# A minibinder against an ArsR-type HTH protein

## The starting design and its fit

The starting design was a 77-residue helical minibinder against an HTH arsR-type domain-containing protein from unclassified candidate division NC10. All structures and binding outcomes here came from computation, not measurement.

Target sequence: MKDMIRLLDALTNPTRMRLVRLLLREELCVCELVDALRTPQYKVSRHLSRLRNIGLVEARRNGRWMYYGIGRRVGLEGFHQDLLKVIDVHLNGSPEVRKDEIRLSRRLTMRRAGHCVVGKTCC

Starting binder: DLEGMTAFELLRILRRKVYAARDASRSPEFRRYADKIIAILNTLIEFAEDGGSADNPEALEHLRRILRIFDRMAREQ

Predicted starting complex, target first:
């Protein structure tokens, strides 16, 4: 129960909720998250650090690139699994979330050999 | 009866139920858990207020399932 309370607490921040939603779909680098969320890199890094500390997000190095994704050992069941699904699907109706997705989709087309390329604010 | 409701309506019902379960509980741990759920629901309700178009059927089904599961969990606390 205490681990679940810490996980839920991490999702109470609206920007962190939007960030987690993007990671539910793809493994992403910091540059891609910065561009998608229109959020300064230091804030994105701080959110990622908090999410990693509670085990919701994992980092994986691939050469010189660091990619973030939802942790493989995050085993949500029942109520909590459905809550995460609502976060993923329900926000599609929000204009803010739609802009996140458009920016991310555009940024992902810039990948070369499947890897993140340097954006305006990172890498 | 849940079948005809919007995401906004289902979320507000769930929030009311979580508040009720929170207030009825003597467990500080459950009350903290419920507070976090309420904070998440407040964010989702705010997003639903900006909508006005038909809700995603998958999201509605997940919300209905959440409501049924939460009622059972709250009874067991």
């Amino acid at each position: 129960m205490k681990d679940m309370i810490r996980l839920l607490d991490a999702l109470t921040n609206p920007t962190r909720m939007r960030l987690v939603r993007l990671l539910l779909r793809e493994e992403l680098c910091v540059c891609e998250l910065v561009d998608a969320l229109r959020t300064p890199q230091y804030k994105v890094s701080r959110h990622l650090s908090r999410l990693r500390n509670i085990g919701l997000v994992e980092a994986r190095r691939n050469g010189r690139w660091m990619y973030y994704g939802i942790g493989r050992r995050v085993g949500l069941e029942g109520f909590h699994q459905d809550l995460l699904k609502v976060i993923d699907v329900h926000l599609n109706g929000s204009p803010e979330v739609r802009k996140d997705e458009i920016r991310l989709s555009r940024r992902l087309t810039m990948r070369r050999a499947g890897h993140c390329v340097v954006g305006k604010t990172c890498c | 009866d849940l079948e005809g409701m919007t995401a906004f309506e289902l979320l507000r019902i769930l929030r009311r139920k979580v508040y009720a379960a929170r207030d009825a509980s003597r467990s500080p741990e459950f009350r903290r858990y419920a507070d976090k759920i309420i904070a998440i629901l407040n964010t989702l309700i705010e997003f639903a207020e900006d909508g006005g178009s038909a809700d995603n059927p998958e999201a509605l089904e997940h919300l209905r399932r959440i409501l049924r599961i939460f009622d059972r969990m709250a009874r067991e606390q």

Binder helix 2 ran from the target's N-terminal helix across to target His90 and Leu91. Helix 3 lay along target Phe79 to Val89, and helix 1 touched target His90. Each candidate was made from the parent, meaning the best design so far, and compared with it. Mutations always refer to the binder.

## The middle of helix 2 and its surroundings

It seemed from the prediction that p.Leu44Asp bound far less strongly than the parent. Leu44 had rested against target Ile87, His90 and Leu91, with a backbone hydrogen bond to His90. The candidate could not be placed reliably, plausibly because burying a charge in that greasy patch is costly.

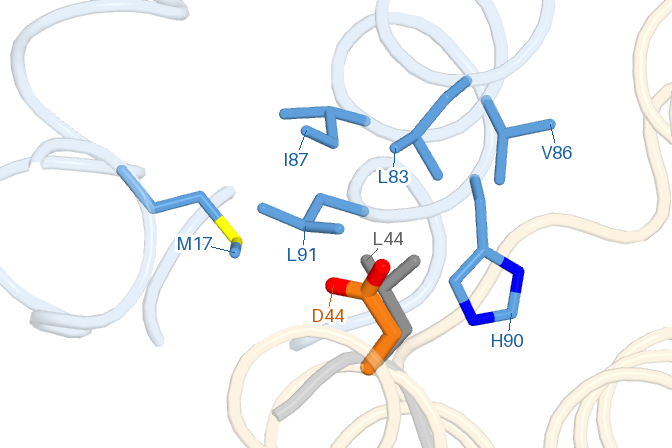
Close-up of p.Leu44Asp with target Ile87, His90 and Leu91, showing the old side chain in gray, the new in orange and the target in blue. Dashes in these pictures mark polar contacts in a single prediction; the text goes by what most predictions agree on, which may be fewer bonds.

With p.Ile40Leu, predicted binding went down. Ile40 had reached target Leu8, Leu11, Thr12, Met17 and Leu83, whereas leucine kept only Leu8 and Leu83. Binder Tyr33 also lost its hydrogen bond to target His80. Both side chains are hydrophobic, so branching near the backbone may have suited this spot better.

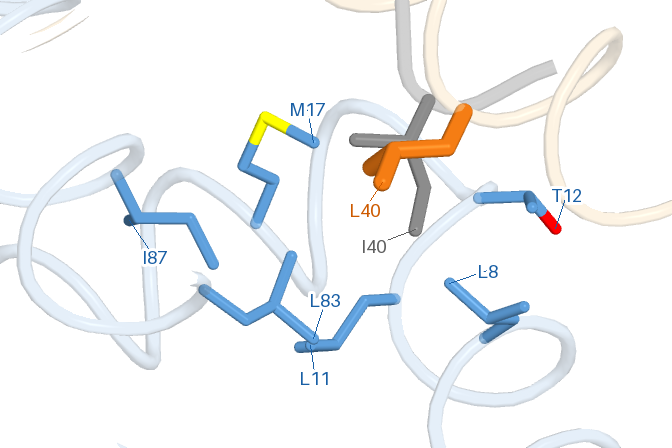
The p.Ile40Leu site with target Leu8, Leu11, Thr12, Met17 and Leu83.

Under p.Leu44Val + p.Ala48Glu + p.Asn56Met, modelled binding was far worse. In the parent, Ala48 had grazed target His90 and Asn56 had met target Val89. No dependable pose emerged. Shortening Leu44 may have underfilled its patch, but the mutations could not be judged separately.

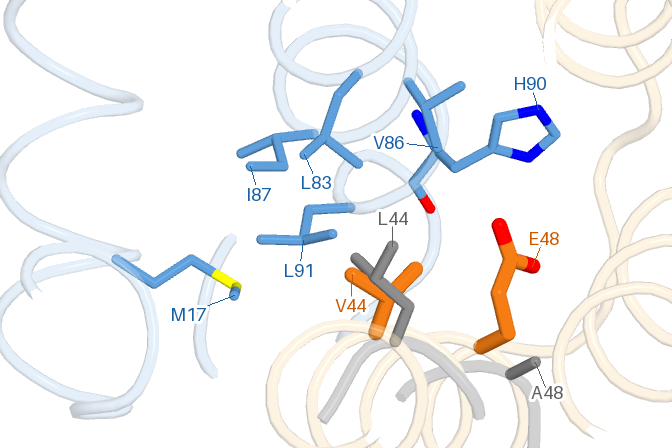
Mutations p.Leu44Val + p.Ala48Glu with target Ile87, His90 and Leu91.

The model output for p.Ala7Ser + p.Ile40Gly + p.Leu63Tyr was greatly impaired binding. Ala7 had brushed target His90 and Leu63 had leaned on target Val86, but the new arrangement was uncertain. Glycine removes the side chain at 40 and tends to destabilize helices, making it one suspect.

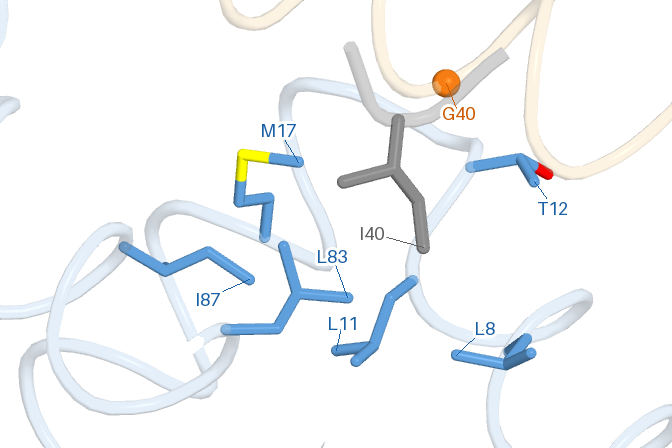
The p.Ile40Gly site with target Leu8, Leu11 and Leu83.

## The flanks of the interface

The p.Tyr33Leu + p.Phe47Glu + p.Asn56Ser candidate seemed, in the model, to bind much less strongly than the parent. Tyr33 had covered target Met1, Met4, Ile5, Leu8 and His80, while Phe47 had met target Leu91 and Ser94. Both ends of the helix 2 contact changed at once, and with no trustworthy pose the cause stayed open.

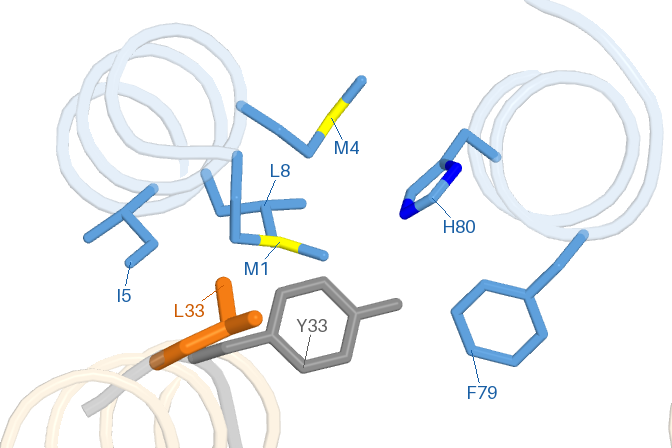
Mutation p.Tyr33Leu with target Met1, Met4, Ile5, Leu8 and His80.

For p.Leu63Ile, computed binding stayed put. Isoleucine sat against target Val86 just as leucine had, suggesting that either shape served.

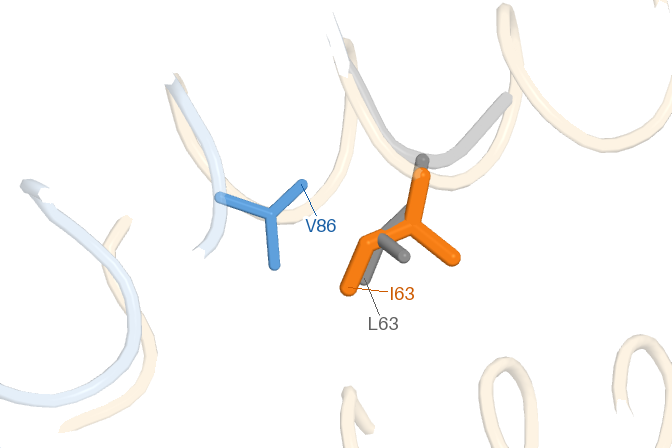
Mutation p.Leu63Ile beside target Val86.

Under p.Glu29Asp, predicted binding was essentially unaffected. Glu29 had lain against target Met1, and the shorter aspartate only skimmed Met1 and Ile5. This edge contact apparently contributed little.

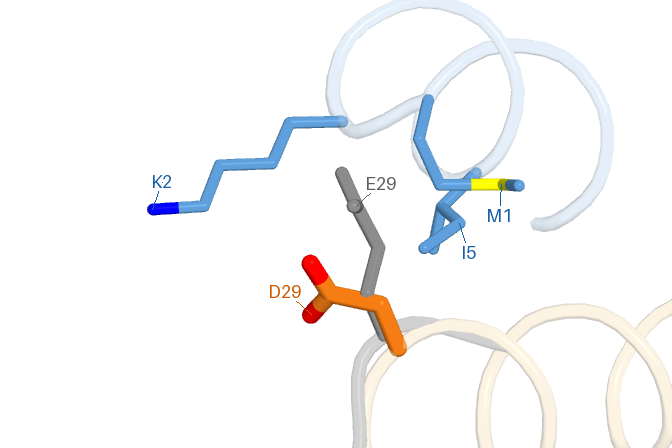
Mutation p.Glu29Asp with target Met1, Lys2 and Ile5.

For p.Ala7Leu + p.Glu29Arg + p.Phe47Leu, the model returned impaired binding. Leu7 pressed more fully on target His90, and Arg29 still met target Met1. Leu47 touched target Met17, Arg18 and Leu91, with a backbone hydrogen bond to Ser94. Binder Tyr33 lost target His80, but the contacts offered no clear explanation.

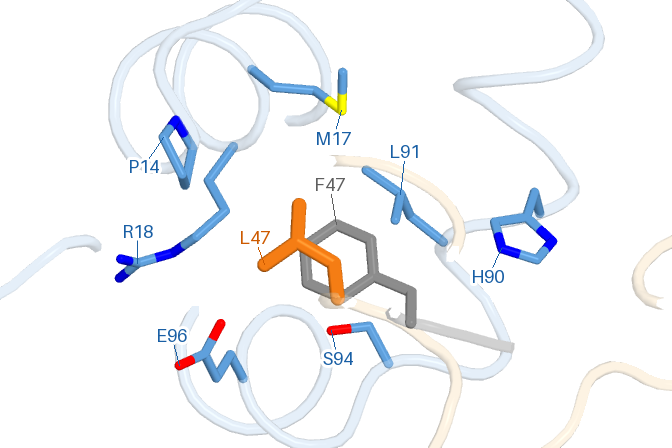
Mutation p.Phe47Leu with target Met17, Arg18, Leu91 and Ser94.

## Facing the target's N-terminal helix

It seemed that p.Tyr33Thr lowered predicted affinity relative to the parent. Threonine only grazed target Ile5 and Leu8, giving up Met1, Met4 and the hydrogen bond to His80. It was probably too short to cover this hydrophobic surface.

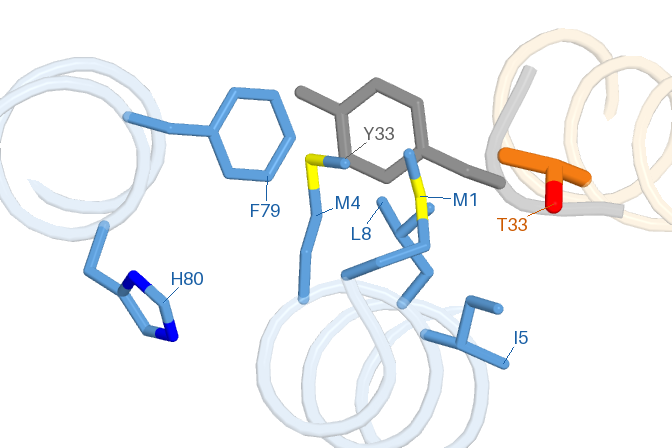
Mutation p.Tyr33Thr with target Met1, Met4, Ile5, Leu8 and His80.

With p.Lys36Tyr, modelled binding fell. Tyrosine kept contact with target Ile5, Leu8 and Asp9 and added Thr12, but could not form lysine's salt bridge to Asp9. The charge pair was likely worth more than the extra packing.

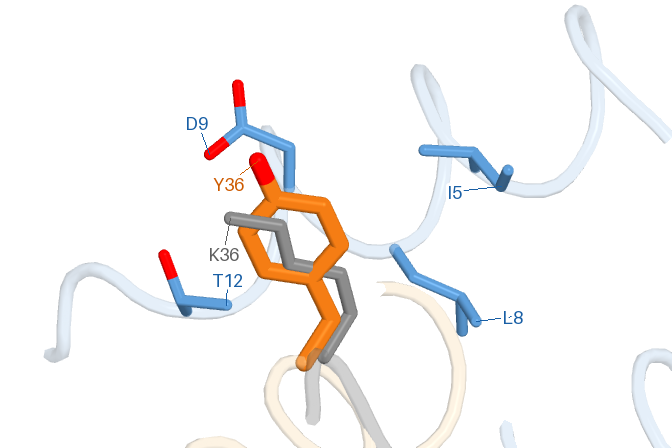
Mutation p.Lys36Tyr with target Ile5, Leu8, Asp9 and Thr12.

## Around target Asp82 and His90

Under p.Arg65Ser, expected binding was about the same. The salt bridge to target Asp82 gave way to a hydrogen bond from serine, so a neutral polar partner appeared sufficient.

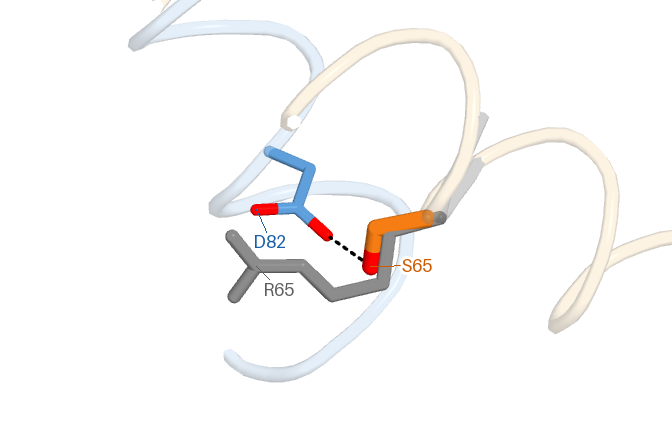
Mutation p.Arg65Ser beside target Asp82.

The model output for p.Leu44Tyr was severely impaired binding. No convincing complex was found. The large ring and its hydroxyl probably could not fit where leucine had nestled among target Ile87, His90 and Leu91.

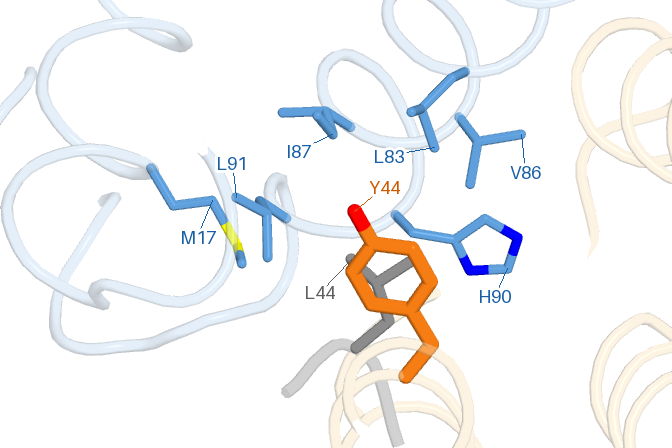
Mutation p.Leu44Tyr with target Ile87, His90 and Leu91.

The p.Ala59Gly candidate seemed, by prediction, to bind about as strongly as the parent. Alanine had touched target Val89 and His90, while glycine came only lightly against Val86 and Val89. The methyl group appeared dispensable.

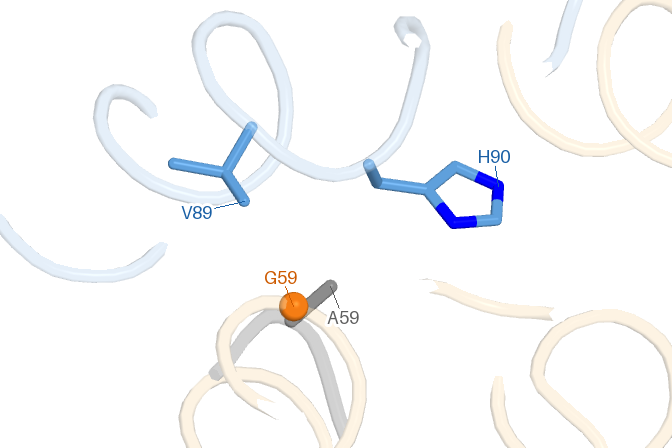
Mutation p.Ala59Gly with target Val89 and His90.

## Around target Pro14 and the interface rim

With p.Thr43Ile, predicted binding went up. Threonine had met target Pro14 and Met17, and isoleucine extended this to Thr12 and Asn13, although binder Ile40 lost Thr12. A larger, nonpolar side chain probably covered the proline and methionine better. This candidate became the parent.

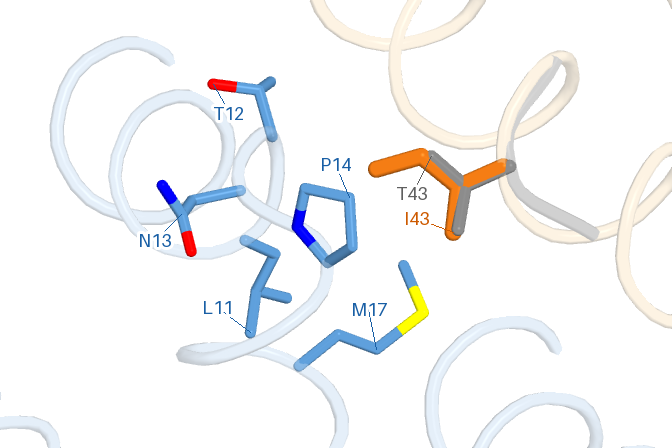
Mutation p.Thr43Ile with target Thr12, Asn13, Pro14 and Met17.

Under p.Phe47His + p.Glu58Leu + p.Arg65Lys, computed binding hardly moved. His47 kept target Leu91 and hydrogen-bonded to Ser94, but lost the parent's contact with Arg18. Leu58 loosened the contact with target Val89, and Lys65 touched target Asp82 without a salt bridge. Either each change was mild or their effects cancelled.

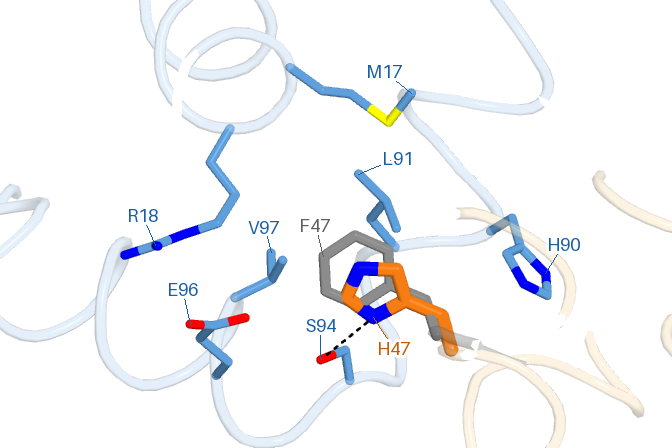
Mutation p.Phe47His with target Arg18, Leu91 and Ser94.

For p.Arg32Glu, the model gave essentially unaltered binding. Both side chains lay against target Ile5, so the sign of the charge seemed unimportant there.

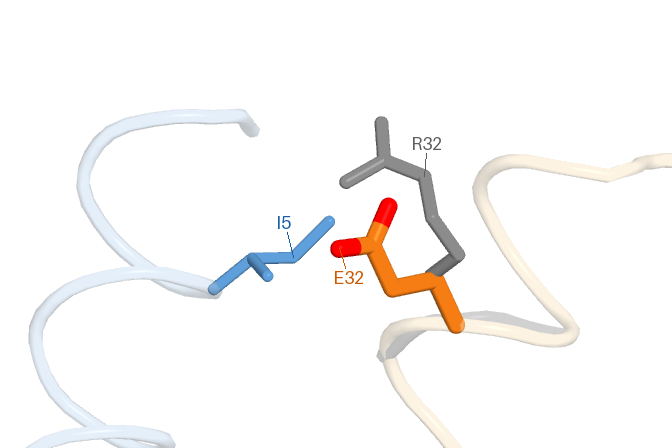
Mutation p.Arg32Glu beside target Ile5.

It seemed that p.Asn56His + p.His62Asp + p.Ile69Phe bound less strongly than the parent in the model. His56 only brushed target Val89, and Phe69 kept target Phe79 but lost Gly78. His62 had hydrogen-bonded to target Asp82, whereas Asp62 put a like charge beside it. Repulsion was a plausible cause, though this mutation was never tested alone.

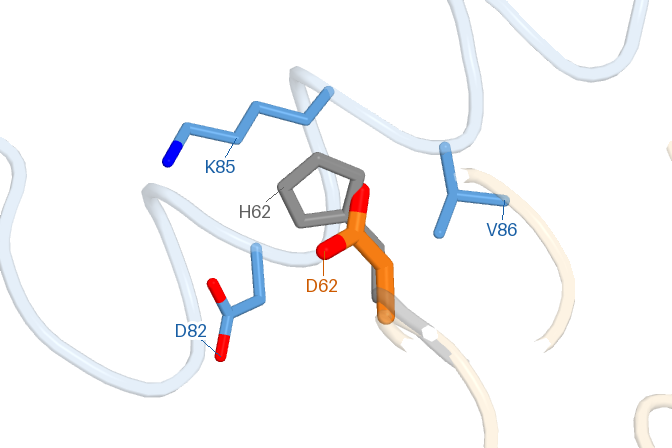
Mutation p.His62Asp with target Asp82, Lys85 and Val86.

## Helix 2 along target Leu8

With p.Tyr33Leu + p.Ile37Leu + p.Ile40Val, predicted binding rose sharply. Leu33 still covered target Met1, Met4, Ile5 and Leu8, without reaching His80. Leu37 kept target Leu8 but lost Phe79, and Val40 kept target Leu8 and Leu11 but lost Leu83. Elsewhere, binder Phe47 gained target Met17, and binder Glu58 formed a salt bridge with target Lys85.

The slimmer hydrophobic face may have let the helices settle better, though the contacts did not fully explain the gain and no mutation could be credited alone. Since p.Tyr33Leu had also appeared in a much poorer candidate, its companions seemed to matter. This whole set was carried forward.

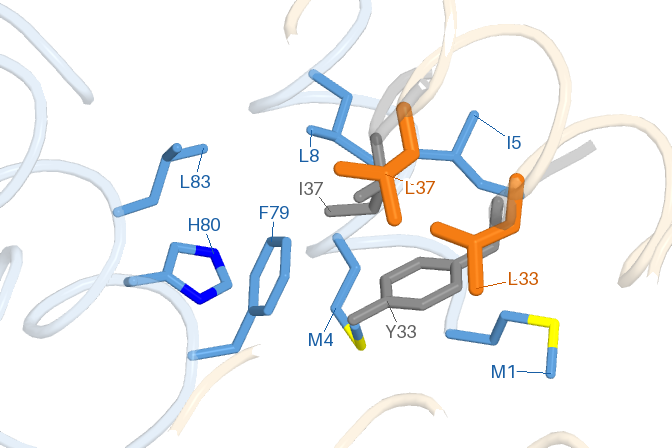
Mutations p.Tyr33Leu + p.Ile37Leu with target Met4, Leu8, Phe79 and His80.

## What the target asks of a binder

The best design overall carried p.Tyr33Leu + p.Ile37Leu + p.Ile40Val + p.Thr43Ile. It was predicted to bind far better than the start, with a confidently modelled interface.

Final binder: DLEGMTAFELLRILRRKVYAARDASRSPEFRRLADKLIAVLNILIEFAEDGGSADNPEALEHLRRILRIFDRMAREQ

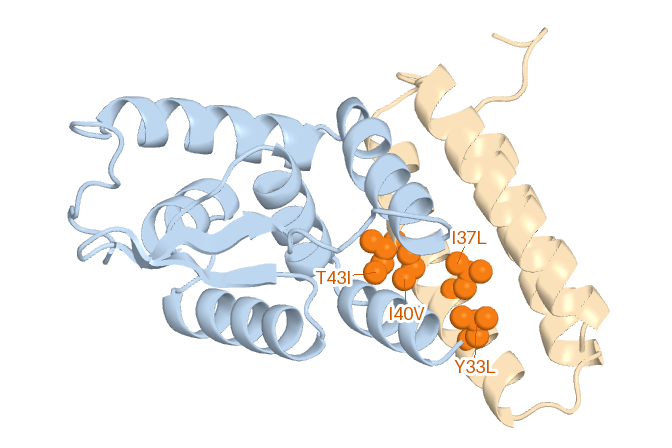
The final complex, with the target pale blue, the binder pale orange and side chains differing from the start as orange spheres.

The predictions favored an aliphatic stripe along binder helix 2: leucines at 33 and 37 against target Leu8, a beta-branched residue at 40, isoleucine at 43 over target Pro14 and Met17, and leucine at 44 beside target His90. They also favored binder Lys36 paired with target Asp9 and, less certainly, a hydrogen-bonding residue at 62 facing target Asp82. Binder positions 29, 32, 59, 63 and 65 tolerated the single mutations tried.

The predictions weighed most heavily against aspartate or tyrosine at binder position 44. They also disfavored threonine at 33, tyrosine at 36 and leucine at 40. Glycine at 40 and an acid at 62 looked risky, but only on evidence from combined mutations.